# Redesigning a minibinder against a MIR domain-containing protein

Our target is a MIR domain-containing protein from Petrolisthes.

Target sequence: MSDNESSTPSQVQWLGRTEEKFRKQGAEPHYLLASPTASQLTLGHYTGTNTDACFRVHYFSELSVNPDNFRLVALETMVGGRHLYGSSTGNNIYIRPESVNLSTITESDDRFFRLFRQPGDRYHYLRHHHSGKIVAASGSEVTLVEHTGTPQNHMLFEKFTCTSS

Starting binder sequence: MSRLERRRRALRLLRKMRRLVEEYERNPGDEKAVKKIFERVDKAGKRIKSRLVRNAFREVRFAMEAGLDPRIVVRQLEKML

In silico complex, binder last:
């Protein structure tokens, strides 16, 4: 059979980072949060500090695959330089300390998410790159769920630049 | 199309991409010029059959829009060709 499958590993190139917060679609001002001691991503009210709701969003370019509808990202917390990971075999989105500089990474792993933009550019959703599961909120919990088709309201986020200082 | 011809075409597109990036970098605050550059990048990306080169044009467009460094994408493509 054809031997057209590339033997080259998936290669990613760090492009840079922004500082952004993610507000869940809905009436309540609920944001993705990572408090300094949190081991898991949560959802909650933004109460006046950007550090819990603000993430360093690292963007990557993966030219060998088709990124038509998304941006490849990895998220880092503002405090402690911890990285968000999706479980490939489960539903958890957890936060771990990391010593590796994201700008030096050349292969994707469980830190990577696909950031999609809804038509009309107000809302975004995130899928875990390796598992394809979507980031979804239920109460204060934020987990990975299997979902096909149009994202539901609890899977949609508005993305904002963090205000400086 | 032969392998040599495909490579020559890809290299011509790389040079075009490099020129567009240079034009953007000279005057990123000129909204009218930037809009025209965006249109040229978008149009070029749609016509390209090579997935690698097409994706690079899309990533250049994103980098420009997001305030990131599009020269990184140009270098990335060059290394892969």
């Amino acid at each position: 059979m054809s031997d057209n499958e590339s033997s080259t590993p998936s290669q990613v190139q760090w492009l840079g980072r922004t500082e952004e917060k993610f507000r869940k679609q809905g009436a309540e001002p609920h944001y993705l949060l990572a408090s300094p001691t949190a081991s898991q991503l949560t959802l909650g009210h933004y109460t006046g500090t950007n550090t819990d709701a603000c993430f360093r969003v690292h963007y990557f370019s993966e030219l060998s695959v088709n990124p038509d509808n998304f941006r490849l990202v990895a998220l880092e917390t503002m405090v402690g330089g911890r990285h968000l990971y999706g479980s490939s075999t489960g539903n958890n989105i957890y936060i771990r300390p990391e010593s590796v500089n994201l700008s030096t990474i050349t292969e994707s792993d469980d830190r990577f998410f696909r950031l999609f933009r809804q038509p009309g550019d107000r809302y975004h959703y995130l899928r875990h790159h390796h598992s394809g599961k979507i980031v979804a909120a239920s109460g204060s919990e934020v987990t990975l769920v299997e979902h096909t088709g149009t994202p539901q309201n609890h899977m949609l986020f508005e993305k904002f630049t963090c205000t400086s200082s | 199309m032969s392998r040599l011809e495909r490579r020559r075409r890809a290299l011509r597109l790389l040079r075009k991409m490099r020129r567009l990036v240079e034009e953007y970098e000279r005057n990123p605050g000129d909204e009218k010029a930037v809009k025209k550059i965006f249109e040229r990048v978008d149009k070029a990306g749609k016509r390209i059959k090579s997935r690698l080169v097409r994706n690079a044009f899309r990533e250049v467009r994103f980098a420009m829009e997001a305030g990131l460094d599009p020269r990184i994408v140009v270098r990335q493509l060059e290394k892969m060709l």

Every structure and binding outcome we discuss is a computed prediction, and none has been measured in an experiment.

## Trial 1

We begin with N55A/E59N, in the binder's helix 3. N55 hydrogen-bonds to the backbone of target L63 and V65, while E59 rests on target S61 and L63 and forms a salt bridge with R71.

The predicted interface is plausibly less stable, so the starting sequence remains our working design. N59 hydrogen-bonds to target S61, but A55 only grazes L63, and binder Q76 loses its bond to the S61 backbone. The missing backbone bonds may explain the loss, though we cannot separate the two substitutions.

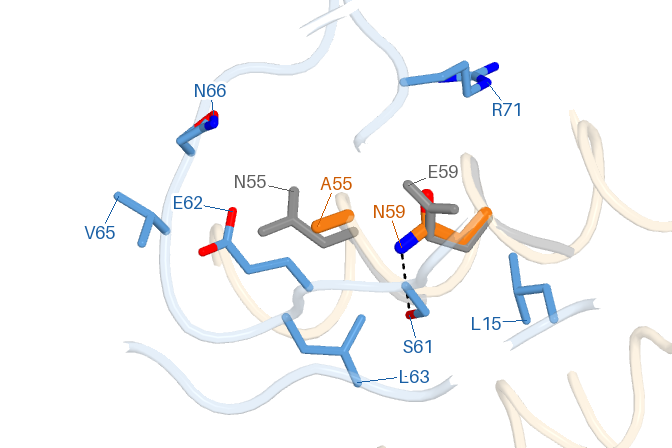
N55A/E59N near target S61, L63, V65 and R71, with old side chains gray, new ones orange and target residues blue. These views use one predicted model apiece and draw its polar contacts as dashes; the text follows the consensus of the predictions, so the two can differ.

## Trial 2

Next, A56S adds a hydroxyl to a helix 3 alanine that sits against target L63.

The prediction places it far below the working design. S56 makes no lasting target contact, binder N55 comes off L63, and binder Q76 loses its backbone bond. A polar group probably sits poorly beside that leucine.

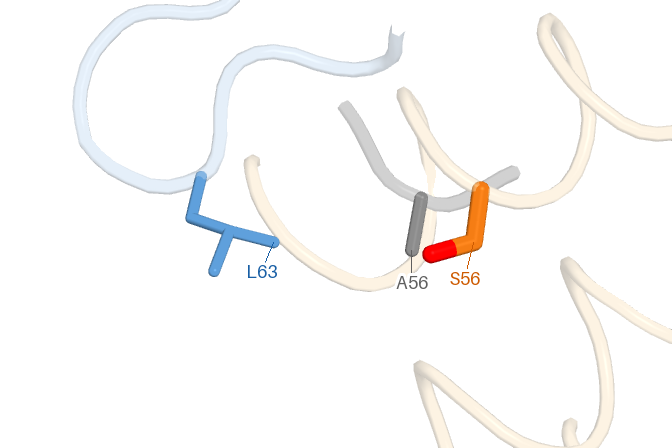
A56S beside target L63.

## Trial 3

Now consider R58I. This helix 3 arginine makes a salt bridge and a backbone hydrogen bond with target D68, but also lies near the positive charge of target R71.

In terms of predicted binding, this is neither a gain nor a loss, and we keep R58. I58 lies against target P67 and D68, while binder E59 gains P67 and loses its salt bridge. Nonpolar contact and less repulsion may offset the lost polar bonds.

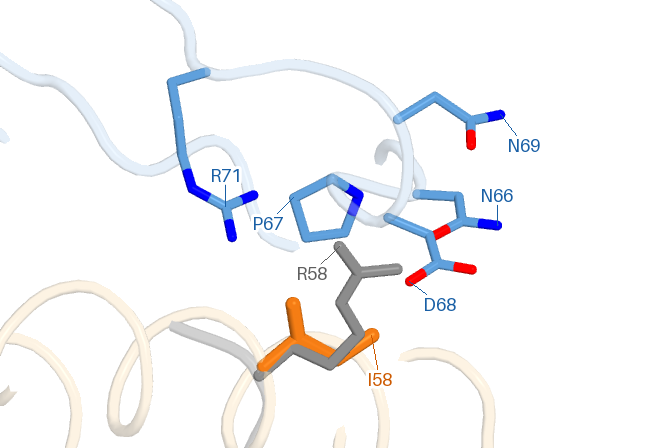
R58I near target P67, D68 and R71.

## Trial 4

E59R reverses the charge of the binder glutamate that touches target S61 and L63 and pairs with R71.

This variant's predicted engagement with the target likely fades sharply. R59 hydrogen-bonds to target S61 and the backbone of E62, L63 and V65, yet binder L52, N55 and A56 all lose their packing against L63. The long side chain seems to buy its bonds at the expense of its neighbours' fit.

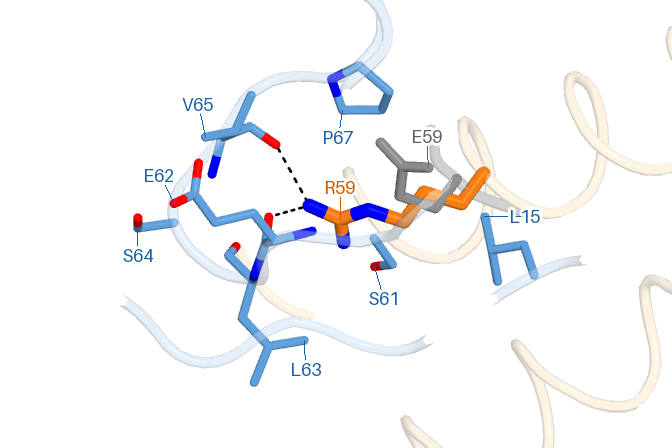
E59R near target S61, E62, L63 and V65.

## Trial 5

R58Y/L77V changes the binder's partner for target D68, along with a helix 4 leucine that only brushes target L63.

The effect on the binder's modelled hold: much looser. Y58 meets target P67 and D68, as isoleucine did, and V77 still brushes L63. Binder Q76 loses its backbone bond. Perhaps L77 helps position helix 4, or perhaps tyrosine is too bulky.

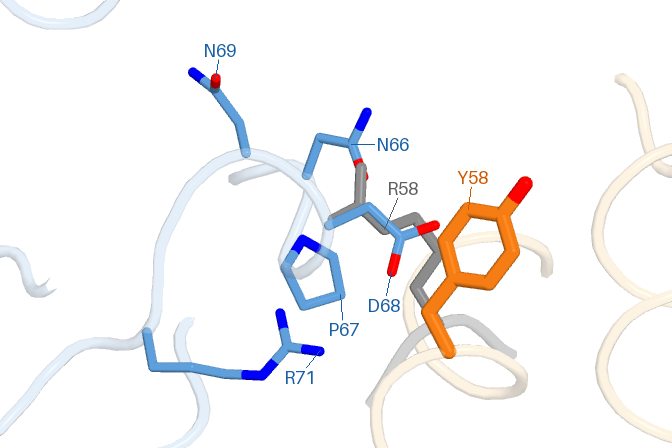
R58Y near target P67, D68 and R71.

## Trial 6

L52N/F62L alters two hydrophobic residues in helix 3. L52 leans on target L63, and F62 on target Y59 and R71.

Predicted recognition of the target is far poorer. The binder cannot be placed reliably, so we have no new contacts to read. Weakening two separate nonpolar patches may be too much, although either substitution could be responsible.

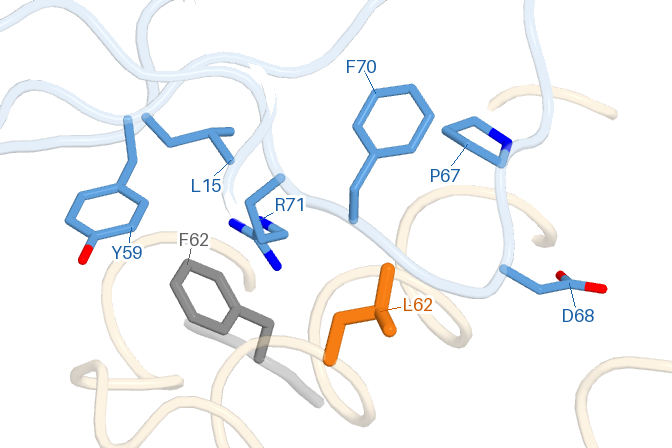
F62L near target L15, Y59 and R71.

## Trial 7

We move to helix 4 with I72V/L77I. I72 contacts target Q13 and L15, and L77 skims target L63.

The modelled interface is plausibly much less stable. Both new residues keep those contacts, while binder N55 loses its packing on L63. The contacts hardly explain so large a drop. A beta-branched side chain at 77 might disturb the binder's own helix packing.

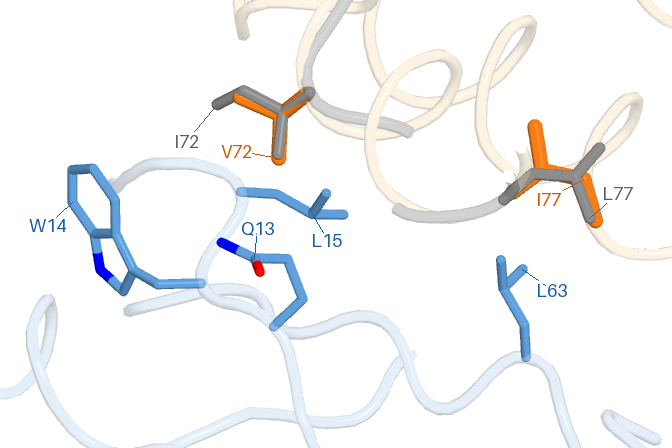
I72V/L77I near target Q13, L15 and L63.

## Trial 8

In L68M/L77S, we change a binder loop leucine that covers target L15, G16 and Y59, together with L77 at the edge of target L63.

The computed ranking puts it far below the working design, and no dependable binding arrangement emerges. Valine, isoleucine and serine at 77 have now all accompanied large losses. That suggests a structural role for the leucine, though none was tested alone.

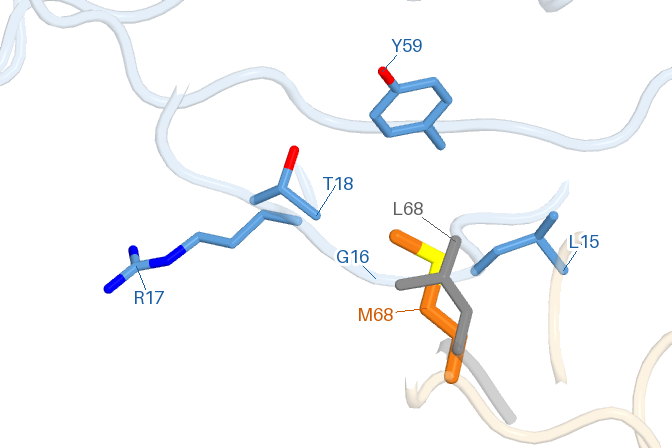
L68M near target L15, G16, R17 and Y59.

## Trial 9

K79R/M80V changes neighbours in helix 4. K79 has no consistent target contact, and M80 rests on target L63.

In terms of predicted binding, this is an improvement, and it becomes the working design. R79 hydrogen-bonds to target Q13, while V80 scarcely reaches L63. Binder R58 gains a bond to target N66, and both R58 and E59 settle against target P67. Arginine's reach may supply a new anchor, or the smaller valine may let helix 3 seat differently.

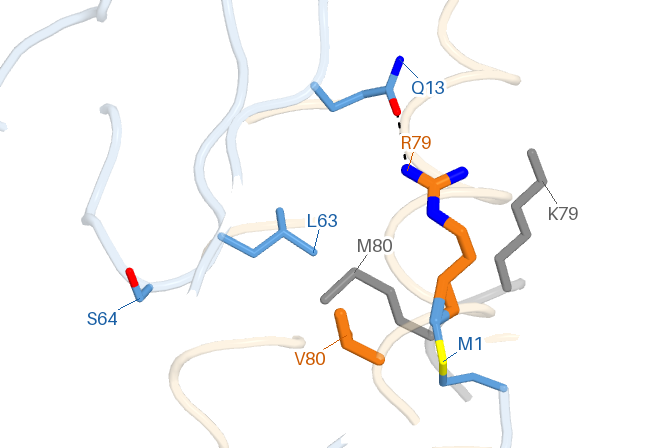
K79R/M80V near target Q13, L63 and S64.

## Trial 10

E59N/D69N removes two negative charges from the binder. E59 currently lies against target S61 and P67, and the loop residue D69 grazes target L15.

Predicted engagement likely intensifies, and we carry both substitutions forward. N59 keeps its packing and hydrogen-bonds to target S61, while binder N69 makes a backbone-to-backbone bond with L15. Binder A56 eases off L63. Neutral amides may suit this surface, though we cannot divide the credit. Notice that E59N also appeared in trial 1, which casts suspicion on N55A there.

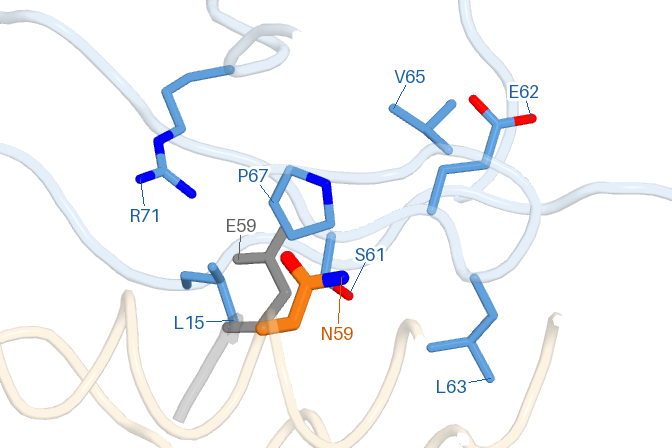
E59N near target S61, P67 and R71.

## Trial 11

Now take N55A/V80M. Binder N55 bonds to the backbone of target L63 and V65 and also lies along N66 and P67. Binder V80 only brushes L63.

The effect on the predicted hold: much looser. A55, M80 and binder A56 all contact target L63, but the bonds from 55 vanish and binder R58 loses its salt bridge to D68. Extra nonpolar contact with one leucine apparently cannot replace a grip along the loop.

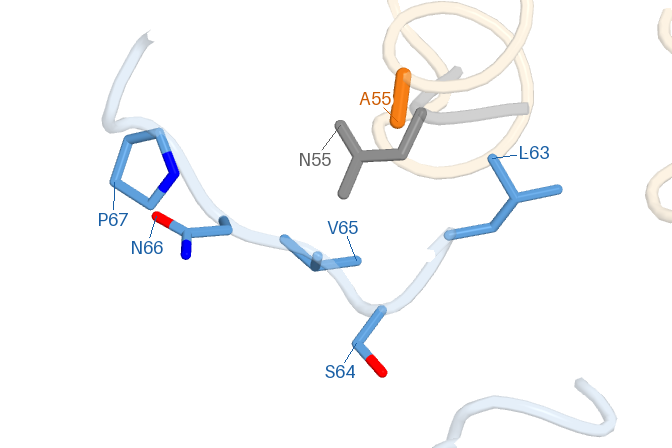
N55A beside the target loop from L63 to P67.

## Trial 12

Q76L replaces a helix 4 glutamine that touches target Q13, S61 and L63 and hydrogen-bonds to both the side chain and backbone of S61.

In this variant, modelled recognition is far poorer. L76 retains only target L63, and binder N55 and L77 also lose some packing. Leucine is similar in size, so the amide's hydrogen bonds are probably what we are missing.

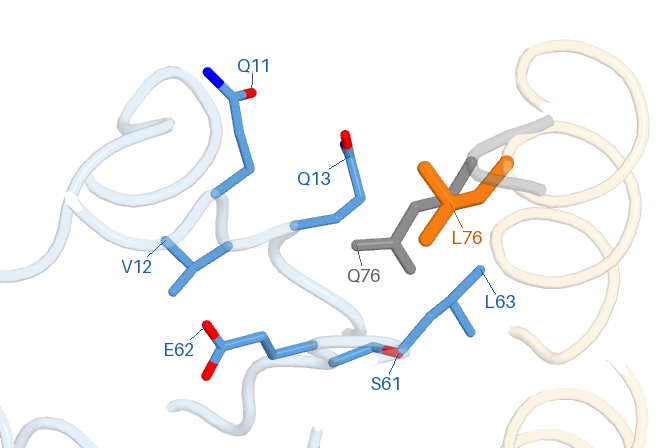
Q76L near target Q13, S61 and L63.

## Trial 13

R51E/N59D puts two acids into helix 3. R51 lightly touches target L63 and S64, while N59 bonds to target S61 and rests on P67.

The computed interface is plausibly far less stable. E51 finds no regular partner. D59 keeps the S61 bond and gains a salt bridge with target R71, but loses its packing, and binder Q76 loses its backbone bond. Added negative charge may be unwelcome near a target loop carrying E62 and D68.

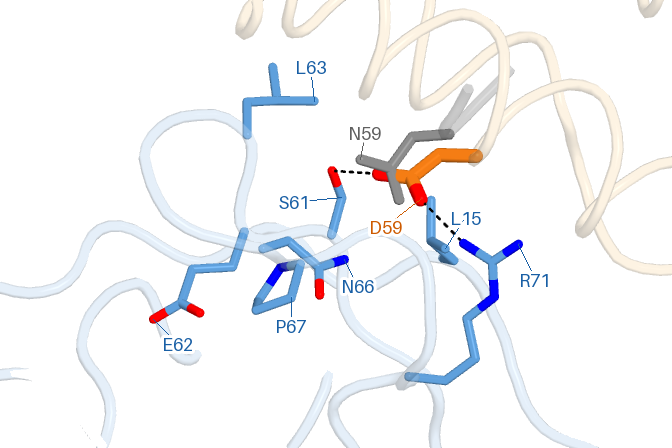
N59D near target S61, E62, P67 and R71.

## Trial 14

A56V enlarges the helix 3 alanine, which now makes only glancing contact with target L63.

The prediction ranks it far below the working design. V56 gains no packing on L63, and the binder shifts, breaking the backbone bond between its N69 and target L15. With serine also disfavored, this position appears to need something both small and nonpolar.

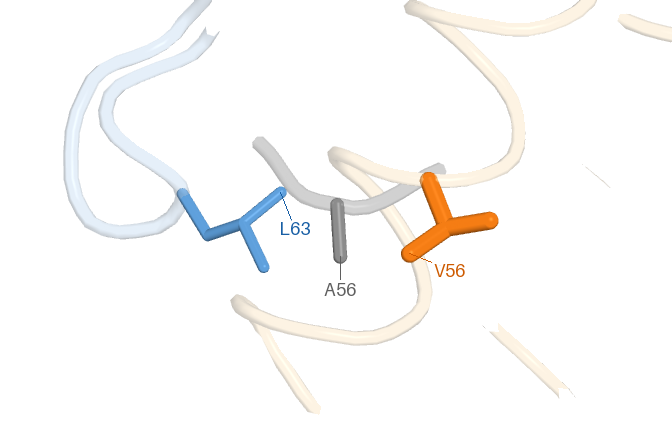
A56V beside target L63.

## Trial 15

Q76N shortens by one carbon the binder glutamine that bonds to target S61 and touches Q13 and L63.

For expected binding, this is a large step backward. N76 bonds to and rests on target Q13, leaving S61 and L63, and binder N59 loses its S61 bond too. Taken with Q76L, this suggests that the site needs both the amide and glutamine's reach.

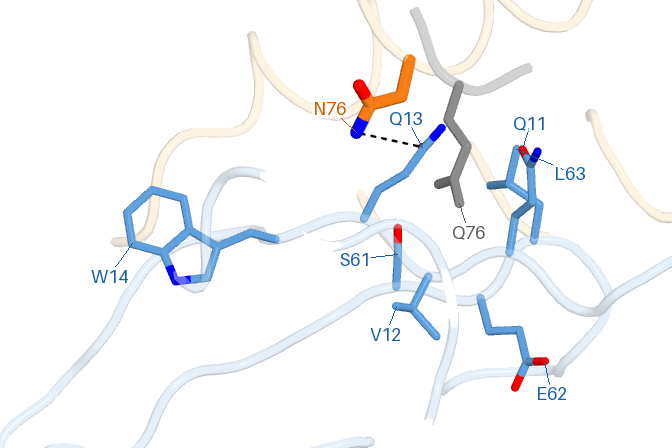
Q76N near target Q13, S61 and L63.

## Trial 16

N55D swaps an acid for the binder amide that bonds to the backbone of target L63 and V65.

Modelled engagement likely fades a great deal. D55 hardly reaches either residue, and binder R58 loses its packing on N66 and P67 and its salt bridge to D68. Aspartate has asparagine's shape but cannot donate a hydrogen bond to a backbone carbonyl, and its charge probably fits poorly against this loop.

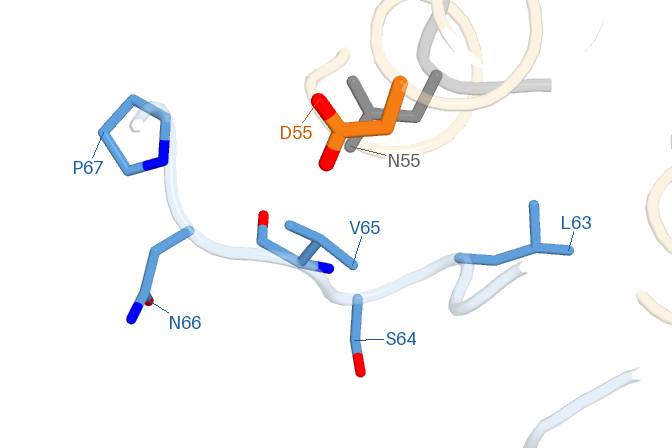
N55D near target L63, V65, N66 and P67.

## Trial 17

L52F/N55Y brings two aromatic rings into helix 3. L52 contacts target L63, and N55 bonds to the backbone of the same loop.

Predicted recognition is intact, at about the same level, so the working design stays. F52 covers target L63 and S64, and Y55 lies along L63 through P67 without the backbone bonds. Broad packing may compensate in a way alanine and aspartate could not, possibly with help from F52.

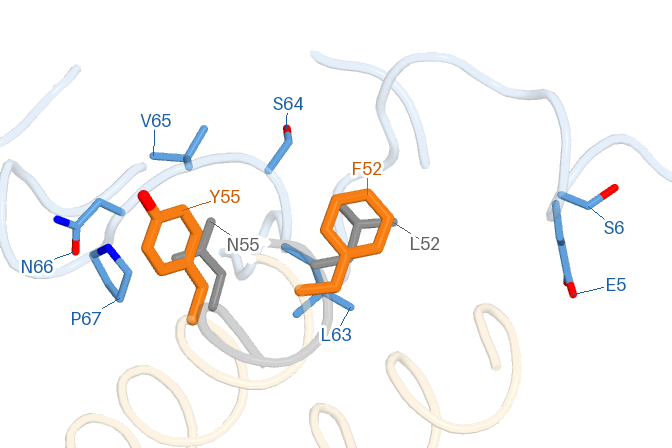
L52F/N55Y beside the target loop from L63 to P67.

## Trial 18

I72A trims a helix 4 isoleucine lying on target strand residues Q13, W14 and L15.

The effect on the predicted hold: tighter, and we keep the substitution. A72 contacts only target Q13, while binder N55 and L77 lose some packing, so the contacts do not explain the gain. Alanine favors helices and may ease the fit against the strand, advantages that the branched valine of trial 7 would lack.

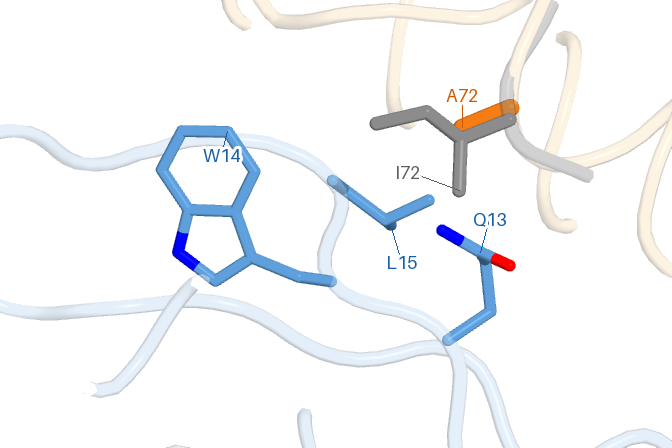
I72A near target Q13, W14 and L15.

## The resulting design

Our best design carries E59N/D69N/I72A/K79R/M80V. It is predicted to bind far better than the start, with a confidently modelled interface.

Final sequence: MSRLERRRRALRLLRKMRRLVEEYERNPGDEKAVKKIFERVDKAGKRIKSRLVRNAFRNVRFAMEAGLNPRAVVRQLERVL

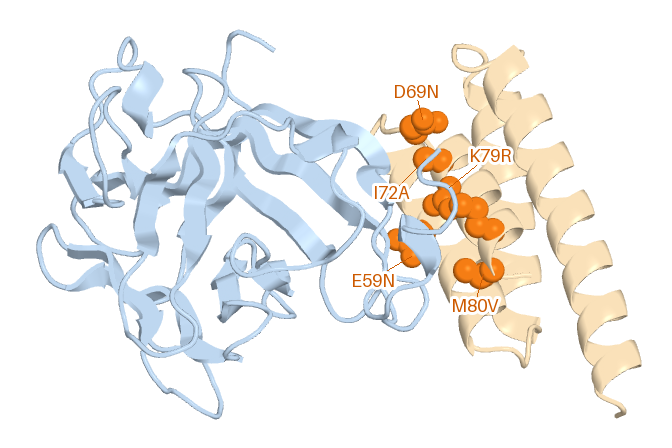
The whole final complex, with the target pale blue, the binder pale orange and side chains that differ from the start as orange spheres.

## What this target wants from a binder

The predictions favor a binder that holds both the target loop from L63 to D68 and the strand residues Q13, L15, Y59 and S61. At the centre, they favor neutral amides: binder Q76 and N59 bonding to target S61, and binder N55 bonding to the loop backbone. Aromatic rings at 52 and 55 together are a comparable alternative, and position 58 accepts arginine or isoleucine.

Around that centre, the favored binder keeps hydrophobic L52 on target L63, and F62 and L68 over target L15 and Y59. It has small alanines at 56 and 72, and probably needs leucine at 77. Binder N69 and R79 add bonds to target L15 and Q13, though each arrived with a second substitution.

The predictions argue against alanine or aspartate at 55, a larger or polar residue at 56, arginine at 59, acids at 51 and 59 together, and a shorter or nonpolar side chain at 76. Here, a new hydrogen bond or salt bridge seems to help only when the central contacts survive it.